# Binder edits against an amidohydrolase-related domain-containing protein

Target sequence: MPIIDVHAHVGHWQFHLTCGDADDNLRLMDRYGIDLQLVSASEAVVYDAVAGNAALMKELASRPRLYGYAVVNPNRIEESAADLRRCLDSGRFVGAKIHTHYPGRLPGSREMAEAFDVVAEAGVPLLLHTWGREVTQLPDMVASRPGLRVIMGHAGGDAWREAAHAAASCEGLYLEHCRTAADAGRVAYAREAGVPVERMLFGTDATLIDPCWSLGVLRDAGFTPAELDRVLWRNAAALFGLEVPA

Starting binder sequence: LSKEEIKAIMGQIIYRLGRLPLYYEALEPEDQIEAASLTDRIKGKVKVETVNKLIALLEKVKKEHEDSPDKSPATKQIIKYLSEVIGYLKQLQ

Folding the sequences together gives this model.
């Protein structure tokens, strides 16, 4: 059974002195049988989106199992729009990444609306960091932009009930549940709330978090083998237009 | 045990179980996935049956490391973390 991980990072945060290059990602992928991984540059998320995306492009060049998210900074939207196009033109980037905490922008803010417009125009999926009740702002933002597809990274974190209902109400919202241990049953709750399996994805937050946590939560989610096959890879393959080698 | 005491114990367990796979590769992948699943269940609702399953799994892994001829600092830290997690789990029994 193939596995596509839609939520990971390359590089370490500023606090680490050791190199956290993409070989660490590949090692964890091999350990858990993960075939493809979608990554954003940690430097791009935390510090400098354009410089981080450029550095990631170099890391991806020799690593065909990795695909990039271009980080978009809603506080520098003109620059990020140009950079997103540049990243997508390389053929190695398949989506956009936006974090809410580091830029300091709520999902319903004007700056985030402009960022959503940029991503929608580019025609790629968006991985959005979500953690908290502000996820309730997303359905209106996404529904007003036909064709925009937004992955709720961490599935709203501590607000996982609100995230489940937001995703159930909005066809453009997808869920991915990566984190360390949390309330068991959160994935089943999303299904019971009406989120279809085809809008559920697998992500790990590697290498910040070990993939075992995300694999463990899916084990308890009550999926049939056919449903689990969709969540582990088929949904992501369809969403991003990816092929997994036989 | 109070709700606050259980939360504190679970924090100590999750900290160590997060480090064991990522920094030490201390458990086989299948055992790590099982341990993560059992930990989620315990965090949602403490059931003695589930706690005992996780203790049994971690005791098995600890014995494998203790029986290994490898006496490196990494192996010693693995055994220490496993012993500490088992100790915290026993407080939930």
């Amino acid at each position: 059974m193939p596995i596509i991980d839609v939520h990971a990072h390359v590089g370490h945060w500023q606090f680490h002195l050791t190199c956290g290059d993409a070989d660490d990602n590949l090692r964890l992928m091999d350990r858990y049988g993960i075939d493809l991984q979608l990554v954003s540059a940690s430097e791009a998320v935390v510090y400098d989106a354009v410089a981080g995306n450029a550095a990631l492009m170099k890391e991806l060049a020799s690593r065909p199992r990795l695909y990039g998210y271009a980080v978009v900074n809603p506080n520098r939207i003109e620059e990020s729009a140009a950079d997103l196009r540049r990243c997508l033109d390389s053929g190695r980037f398949v989506g956009a990444k936006i974090h809410t905490h580091y830029p300091g922008r709520l999902p319903g803010s004007r700056e985030m609306a402009e960022a959503f417009d940029v991503v929608a125009e580019a025609g790629v999926p968006l991985l959005l960091h979500t953690w908290g009740r502000e996820v309730t702002q997303l359905p209106d933002m996404v529904a007003s932009r036909p064709g925009l597809r937004v992955i709720m990274g961490h599935a709203g974190g501590d607000a996982w009930r609100e995230a489940a209902h937001a995703a159930a109400s909005c066809e453009g919202l997808y869920l991915e549940h990566c984190r360390t241990a949390a309330d068991a049953g959160r994935v089943a709750y999303a299904r019971e709330a009406g989120v279809p399996v085809e809008r559920m994805l697998f992500g790990t937050d590697a290498t910040l978090i070990d993939p075992c946590w995300s694999l463990g939560v899916l084990r308890d989610a009550g999926f049939t083998p056919a449903e689990l096959d969709r969540v582990l890879w088929r949904n992501a393959a369809a969403l991003f237009g990816l092929e997994v080698p036989a | 045990l109070s709700k606050e005491e259980i939360k504190a114990i679970m924090g100590q367990i999750i900290y160590r179980l997060g480090r064991l796979p990522l920094y030490y590769e201390a458990l086989e992948p299948e055992d790590q996935i099982e341990a993560a699943s059992l930990t989620d269940r315990i965090k949602g609702k403490v059931k003695v049956e589930t706690v005992n399953k996780l203790i049994a799994l971690l005791e098995k892994v600890k014995k494998e490391h203790e029986d290994s001829p490898d006496k490196s600092p990494a192996t010693k830290q693995i055994i220490k973390y496993l012993s500490e997690v088992i100790g915290y789990l026993k407080q939930l029994q």

All structures here are predicted, and every binding outcome is computed from them rather than measured.

## Ile33 to Thr

Q: With the starting design as the baseline, what does changing binder Ile33 to Thr in helix 2 do?

A: Predicted binding is greatly reduced. Ile33 nestles against the target's Tyr32, Cys212, Leu215 and Arg219, while the variant cannot be placed reliably. Threonine is probably too small and polar for this largely hydrophobic patch.

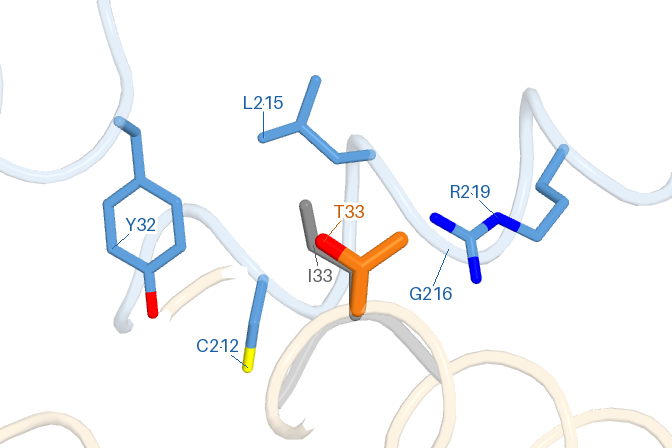
Ile33 to Thr overlaid on the baseline pose near target Tyr32, Cys212 and Leu215, with the old side chain gray, the new one orange and target residues blue. Here and below, any dashes link polar atoms that lie close in one sampled model; the description keeps to bonds found in a majority of the models.

## Pro29 to Tyr

Q: How does binder Pro29 to Tyr, at the start of helix 2, fare?

A: It scores far below the baseline. Pro29 rests against target Arg31 and Tyr32, and with tyrosine the binding pose is uncertain. The larger ring may not fit where compact proline does.

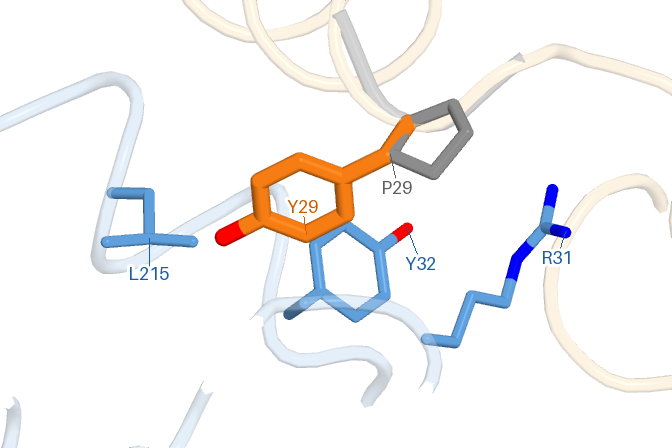
Pro29 to Tyr overlaid on the baseline pose, with target Arg31 and Tyr32.

## Glu30 to Tyr

Q: What about the next binder position, Glu30 to Tyr?

A: This is a much poorer predicted binder. Glu30 only grazes target Arg219, yet the variant has no dependable pose. Losing a negative charge near the arginine may matter, but so faint a contact does not explain the drop.

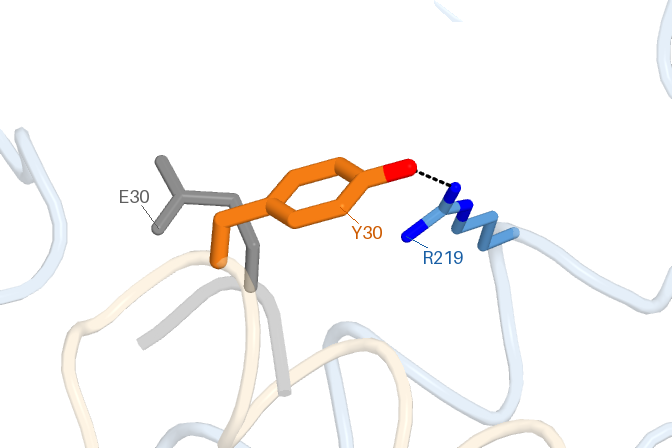
Glu30 to Tyr, with target Arg219.

## Lys43 to Glu

Q: What follows from reversing a charge in binder helix 2, Lys43 to Glu?

A: The edit is expected to hurt badly. Lys43 lies against target Ala181 and Ala182 and hydrogen-bonds to the Ala181 backbone. Glutamate trades this for a salt bridge with target Arg179. Binder Ser37 also loses its hydrogen bond to target Asp220, and binder Asp40 ends up near that like charge. The new bridge apparently cannot cover these costs.

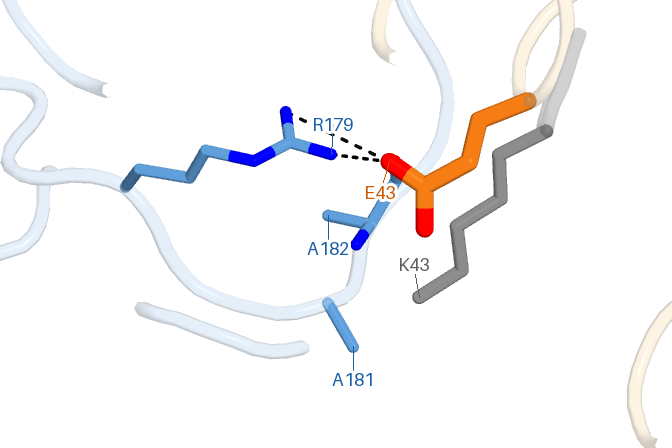
Lys43 to Glu, with target Arg179, Ala181 and Ala182.

## Glu34 to Gly

Q: How does binder Glu34 to Gly, within helix 2, compare?

A: It is far inferior by the score. Glu34 merely brushes target Arg219, but the variant finds no convincing placement. Flexible glycine may destabilize the helix that carries much of the interface.

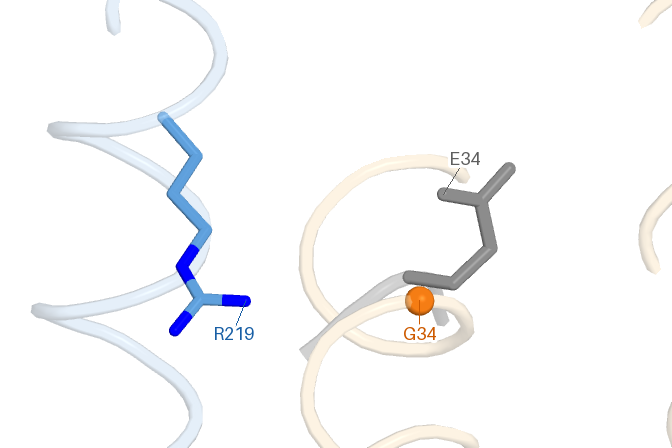
Glu34 to Gly, with target Arg219.

## Leu22 to Thr

Q: What does Leu22 to Thr do in binder helix 1?

A: Predicted binding is reduced. Leu22 sits against target Asp210, whereas threonine only skims Asp210 and Arg27. The shorter side chain likely covers too little surface.

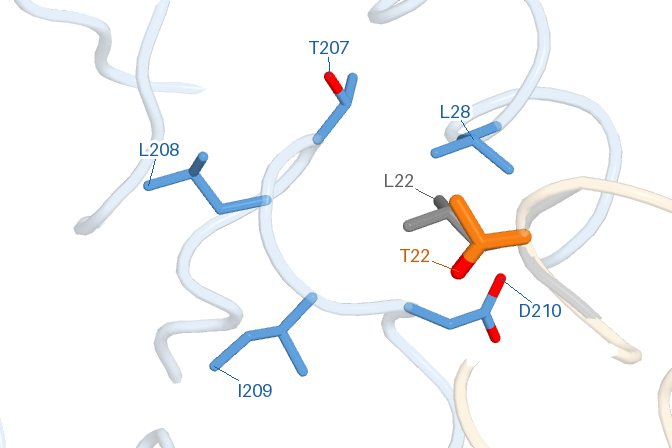
Leu22 to Thr, with target Leu208, Ile209 and Asp210.

## Leu17 to Ile

Q: Also in helix 1, what comes of binder Leu17 to Ile?

A: Predicted binding is essentially unchanged. Either side chain meets target Trp213. Binder Ile14 now reaches that ring too, while binder Lys43 loses its hydrogen bond to target Ala181, and the two changes may offset each other. The baseline keeps leucine.

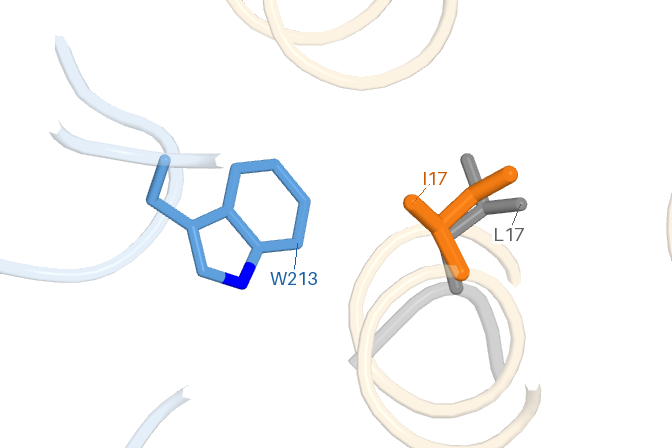
Leu17 to Ile, with target Trp213.

## Ser37 to Glu

Q: How does the design respond to Ser37 to Glu in binder helix 2?

A: It scores far below the baseline. Ser37 fits against target Gly216 and hydrogen-bonds to Asp220. Glutamate touches Gly216, Arg219 and Asp220 without that bond. Binder Asp40 also moves against Asp220 and loses its hydrogen bond to target Ala182. Bulk and crowded negative charges are the likely problems.

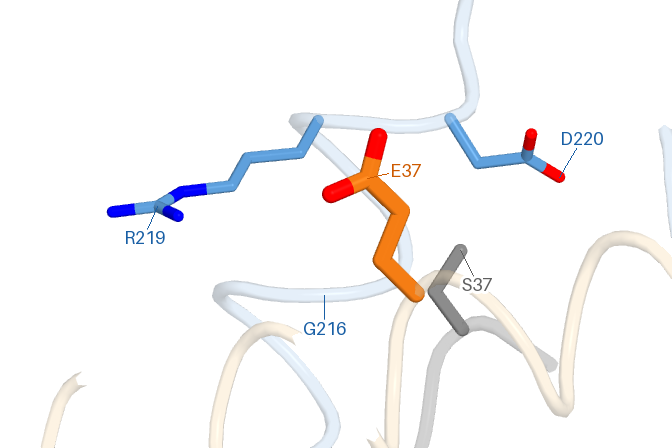
Ser37 to Glu, with target Gly216, Arg219 and Asp220.

## Asp40 to Glu

Q: What happens when binder Asp40, further along helix 2, is lengthened to Glu?

A: The result is a much poorer predicted binder. Asp40 contacts target Ala181, hydrogen-bonds to the Ala182 backbone and forms a salt bridge with Arg186. Glutamate instead meets Ala184 and the Gly185 backbone. Binder Ile14 and Lys43 stop packing against Ala181, and Ser37 loses its bond to target Asp220. The longer acid seems to unsettle the fit along this loop.

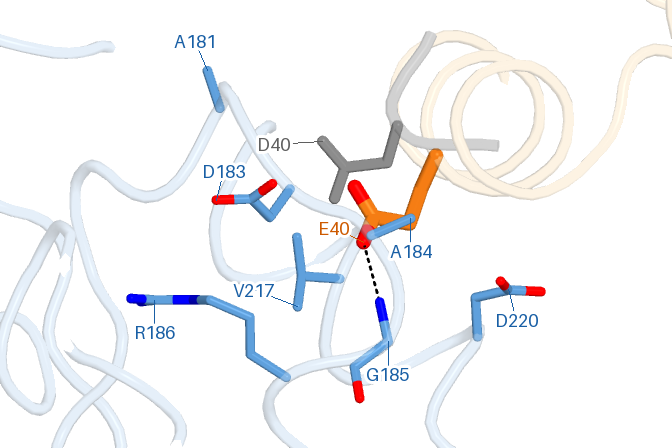
Asp40 to Glu, with target Ala181, Ala184, Gly185 and Arg186.

## Ala36 to Trp

Q: What is the effect of binder Ala36 to Trp in the middle of helix 2?

A: It is expected to hurt severely. Ala36 tucks against target Cys212 and Trp213, and the variant yields no trustworthy pose. There is probably no room for so large a side chain.

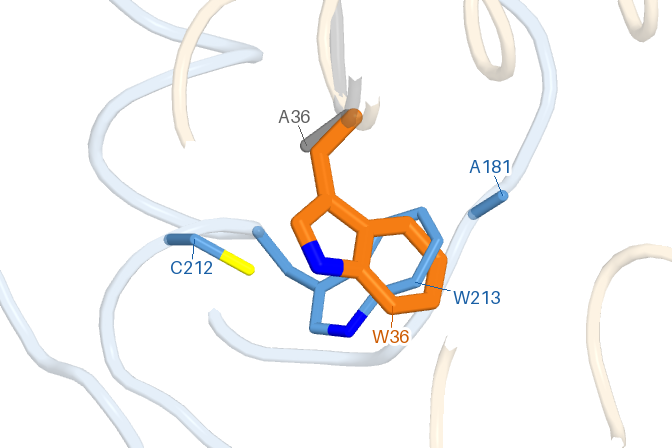
Ala36 to Trp overlaid on the baseline pose, with target Cys212 and Trp213.

## Ala36 to Gly

Q: And a smaller residue there, binder Ala36 to Gly?

A: Predicted binding is again greatly reduced. Glycine loses target Cys212 and scarcely reaches Trp213, although binder Ile14 gains contact with target Thr180. Alanine's methyl group appears to fill a tight space while favoring the helix.

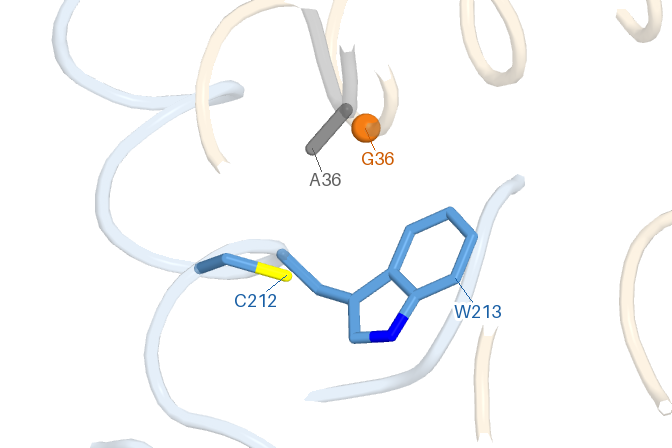
Ala36 to Gly, with target Cys212 and Trp213.

## Asp40 to Asn

Q: How does binder Asp40 to Asn, a neutral residue of similar size, fare?

A: It is superior by the score and becomes the baseline. Asparagine keeps the hydrogen bond to the target's Ala182 backbone and now packs there, giving up Ala181 and the Arg186 salt bridge. Binder Lys43 leaves Ala182 and nears the like charge of target Arg179. Removing a negative charge near target Asp220 may outweigh these losses.

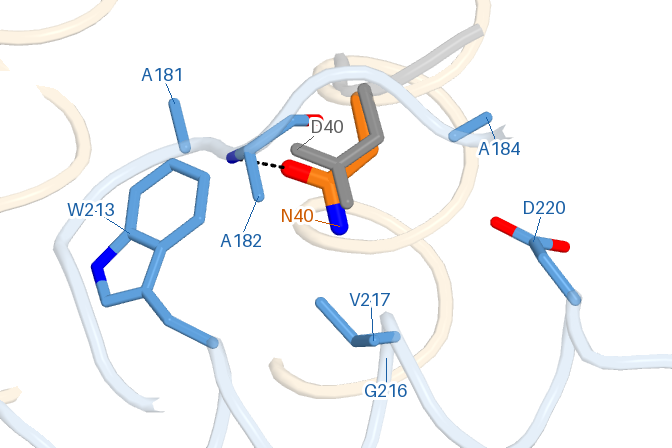
Asp40 to Asn, with target Ala181, Ala182 and Asp220.

## Glu34 to Arg

Q: With Asn40 in place, what does binder Glu34 to Arg do?

A: It scores about level with the baseline and is not kept. In this baseline Glu34 forms a salt bridge with target Arg219, which the new arginine hardly touches. The bridge seems dispensable, suggesting that glycine's earlier cost came from the helix rather than the charge.

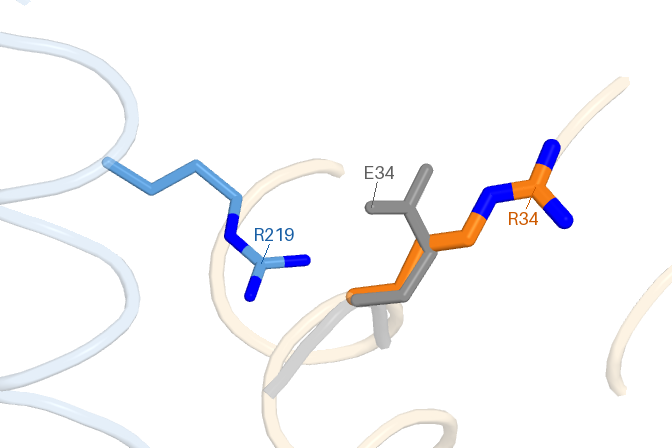
Glu34 to Arg, with target Arg219.

## Pro29 to Tyr, with Asn40

Q: How does binder Pro29 to Tyr compare on this baseline?

A: It is far inferior by the score, as before. Proline's fit against target Arg31 and Tyr32 gives way to an uncertain pose, again suggesting limited room.

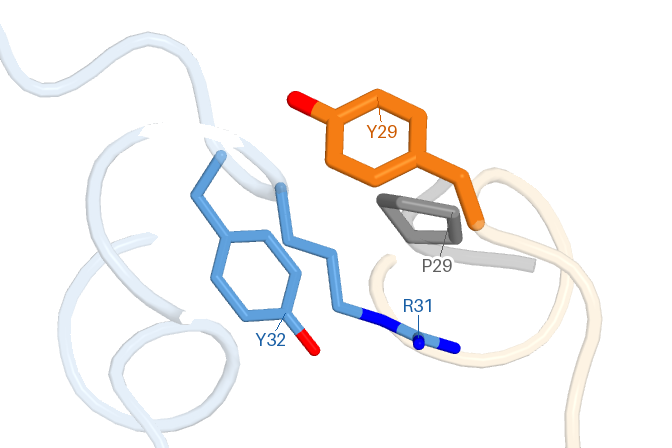
Pro29 to Tyr, with target Arg31 and Tyr32.

## Leu17 to Ile, with Asn40

Q: What does binder Leu17 to Ile do on this baseline?

A: This time it is a poorer predicted binder. Ile17 keeps contact with target Trp213 and binder Ile14 again joins it. However, binder Leu22 no longer packs against target Asp210, nor Asn40 against Ala182. These losses may outweigh Lys43 moving away from target Arg179. An edit's effect can depend on the rest of the design.

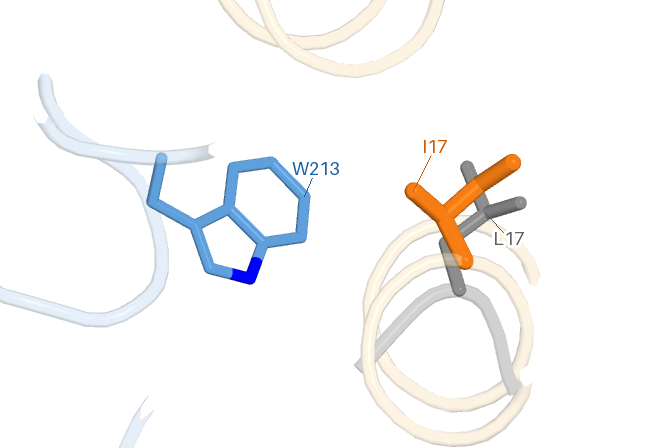
Leu17 to Ile, with target Trp213.

## Asn40 to Gln

Q: What comes of lengthening binder Asn40 to Gln?

A: Predicted binding is about the same, so Asn40 stays. Glutamine retains the hydrogen bond to the target's Ala182 backbone, adds one to the Trp213 backbone, and packs against Ala181 and Trp213 instead of Ala182. Binder Lys43 gains a salt bridge with target Asp183. The extra contacts bring no clear gain, but both amides score above both acids, suggesting that neutrality matters here.

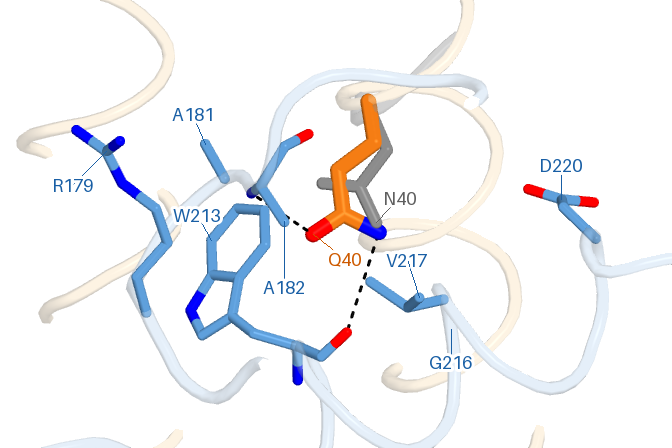
Asn40 to Gln, with target Ala181, Ala182 and Trp213.

## Pro21 to Phe

Q: How does Pro21 to Phe in binder helix 1 fare?

A: Predicted binding is improved, and the edit is carried forward. Proline contacts only target Asp210, while phenylalanine also reaches Cys212 and Trp213. Binder Gln32 gains hydrogen bonds to target Arg31, Tyr32 and Asp210. The ring probably covers more hydrophobic surface, and replacing proline may also steady the helix.

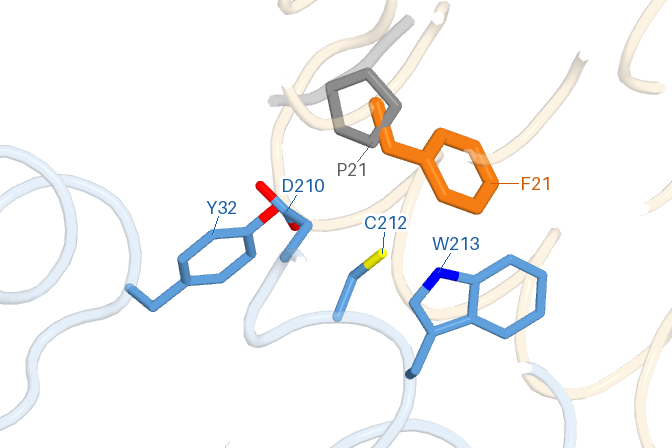
Pro21 to Phe, with target Asp210, Cys212 and Trp213.

## The resulting design

The best design combines Asp40 to Asn with Pro21 to Phe. It scores far above the start, and its interface is confidently predicted.

Final binder sequence: LSKEEIKAIMGQIIYRLGRLFLYYEALEPEDQIEAASLTNRIKGKVKVETVNKLIALLEKVKKEHEDSPDKSPATKQIIKYLSEVIGYLKQLQ

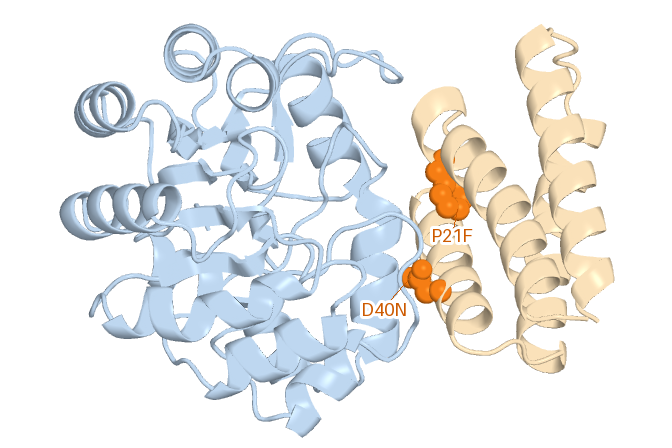
The final complex, with the target pale blue, the binder pale orange and the side chains that differ from the start as orange spheres.

## What this target wants

The predictions favor hydrophobic cover over the target's Tyr32, Cys212, Trp213 and Leu215, supplied by binder Leu17, Phe21, Ile33 and Ala36, with Leu22 alongside at target Asp210. They favor compact residues where space looks tight: Pro29 against target Arg31 and Tyr32, Ala36 against Trp213, and Ser37 against Gly216 and Asp220. Along the target loop around Ala181 and Ala182, they favor backbone hydrogen bonds from a neutral amide at binder position 40 and from Lys43. Position 34 accepts either charge.

They disfavor acids at binder positions 37, 40 and 43, tyrosine at 29 or 30, tryptophan at 36, threonine at 22 or 33, and glycine at 34 or 36.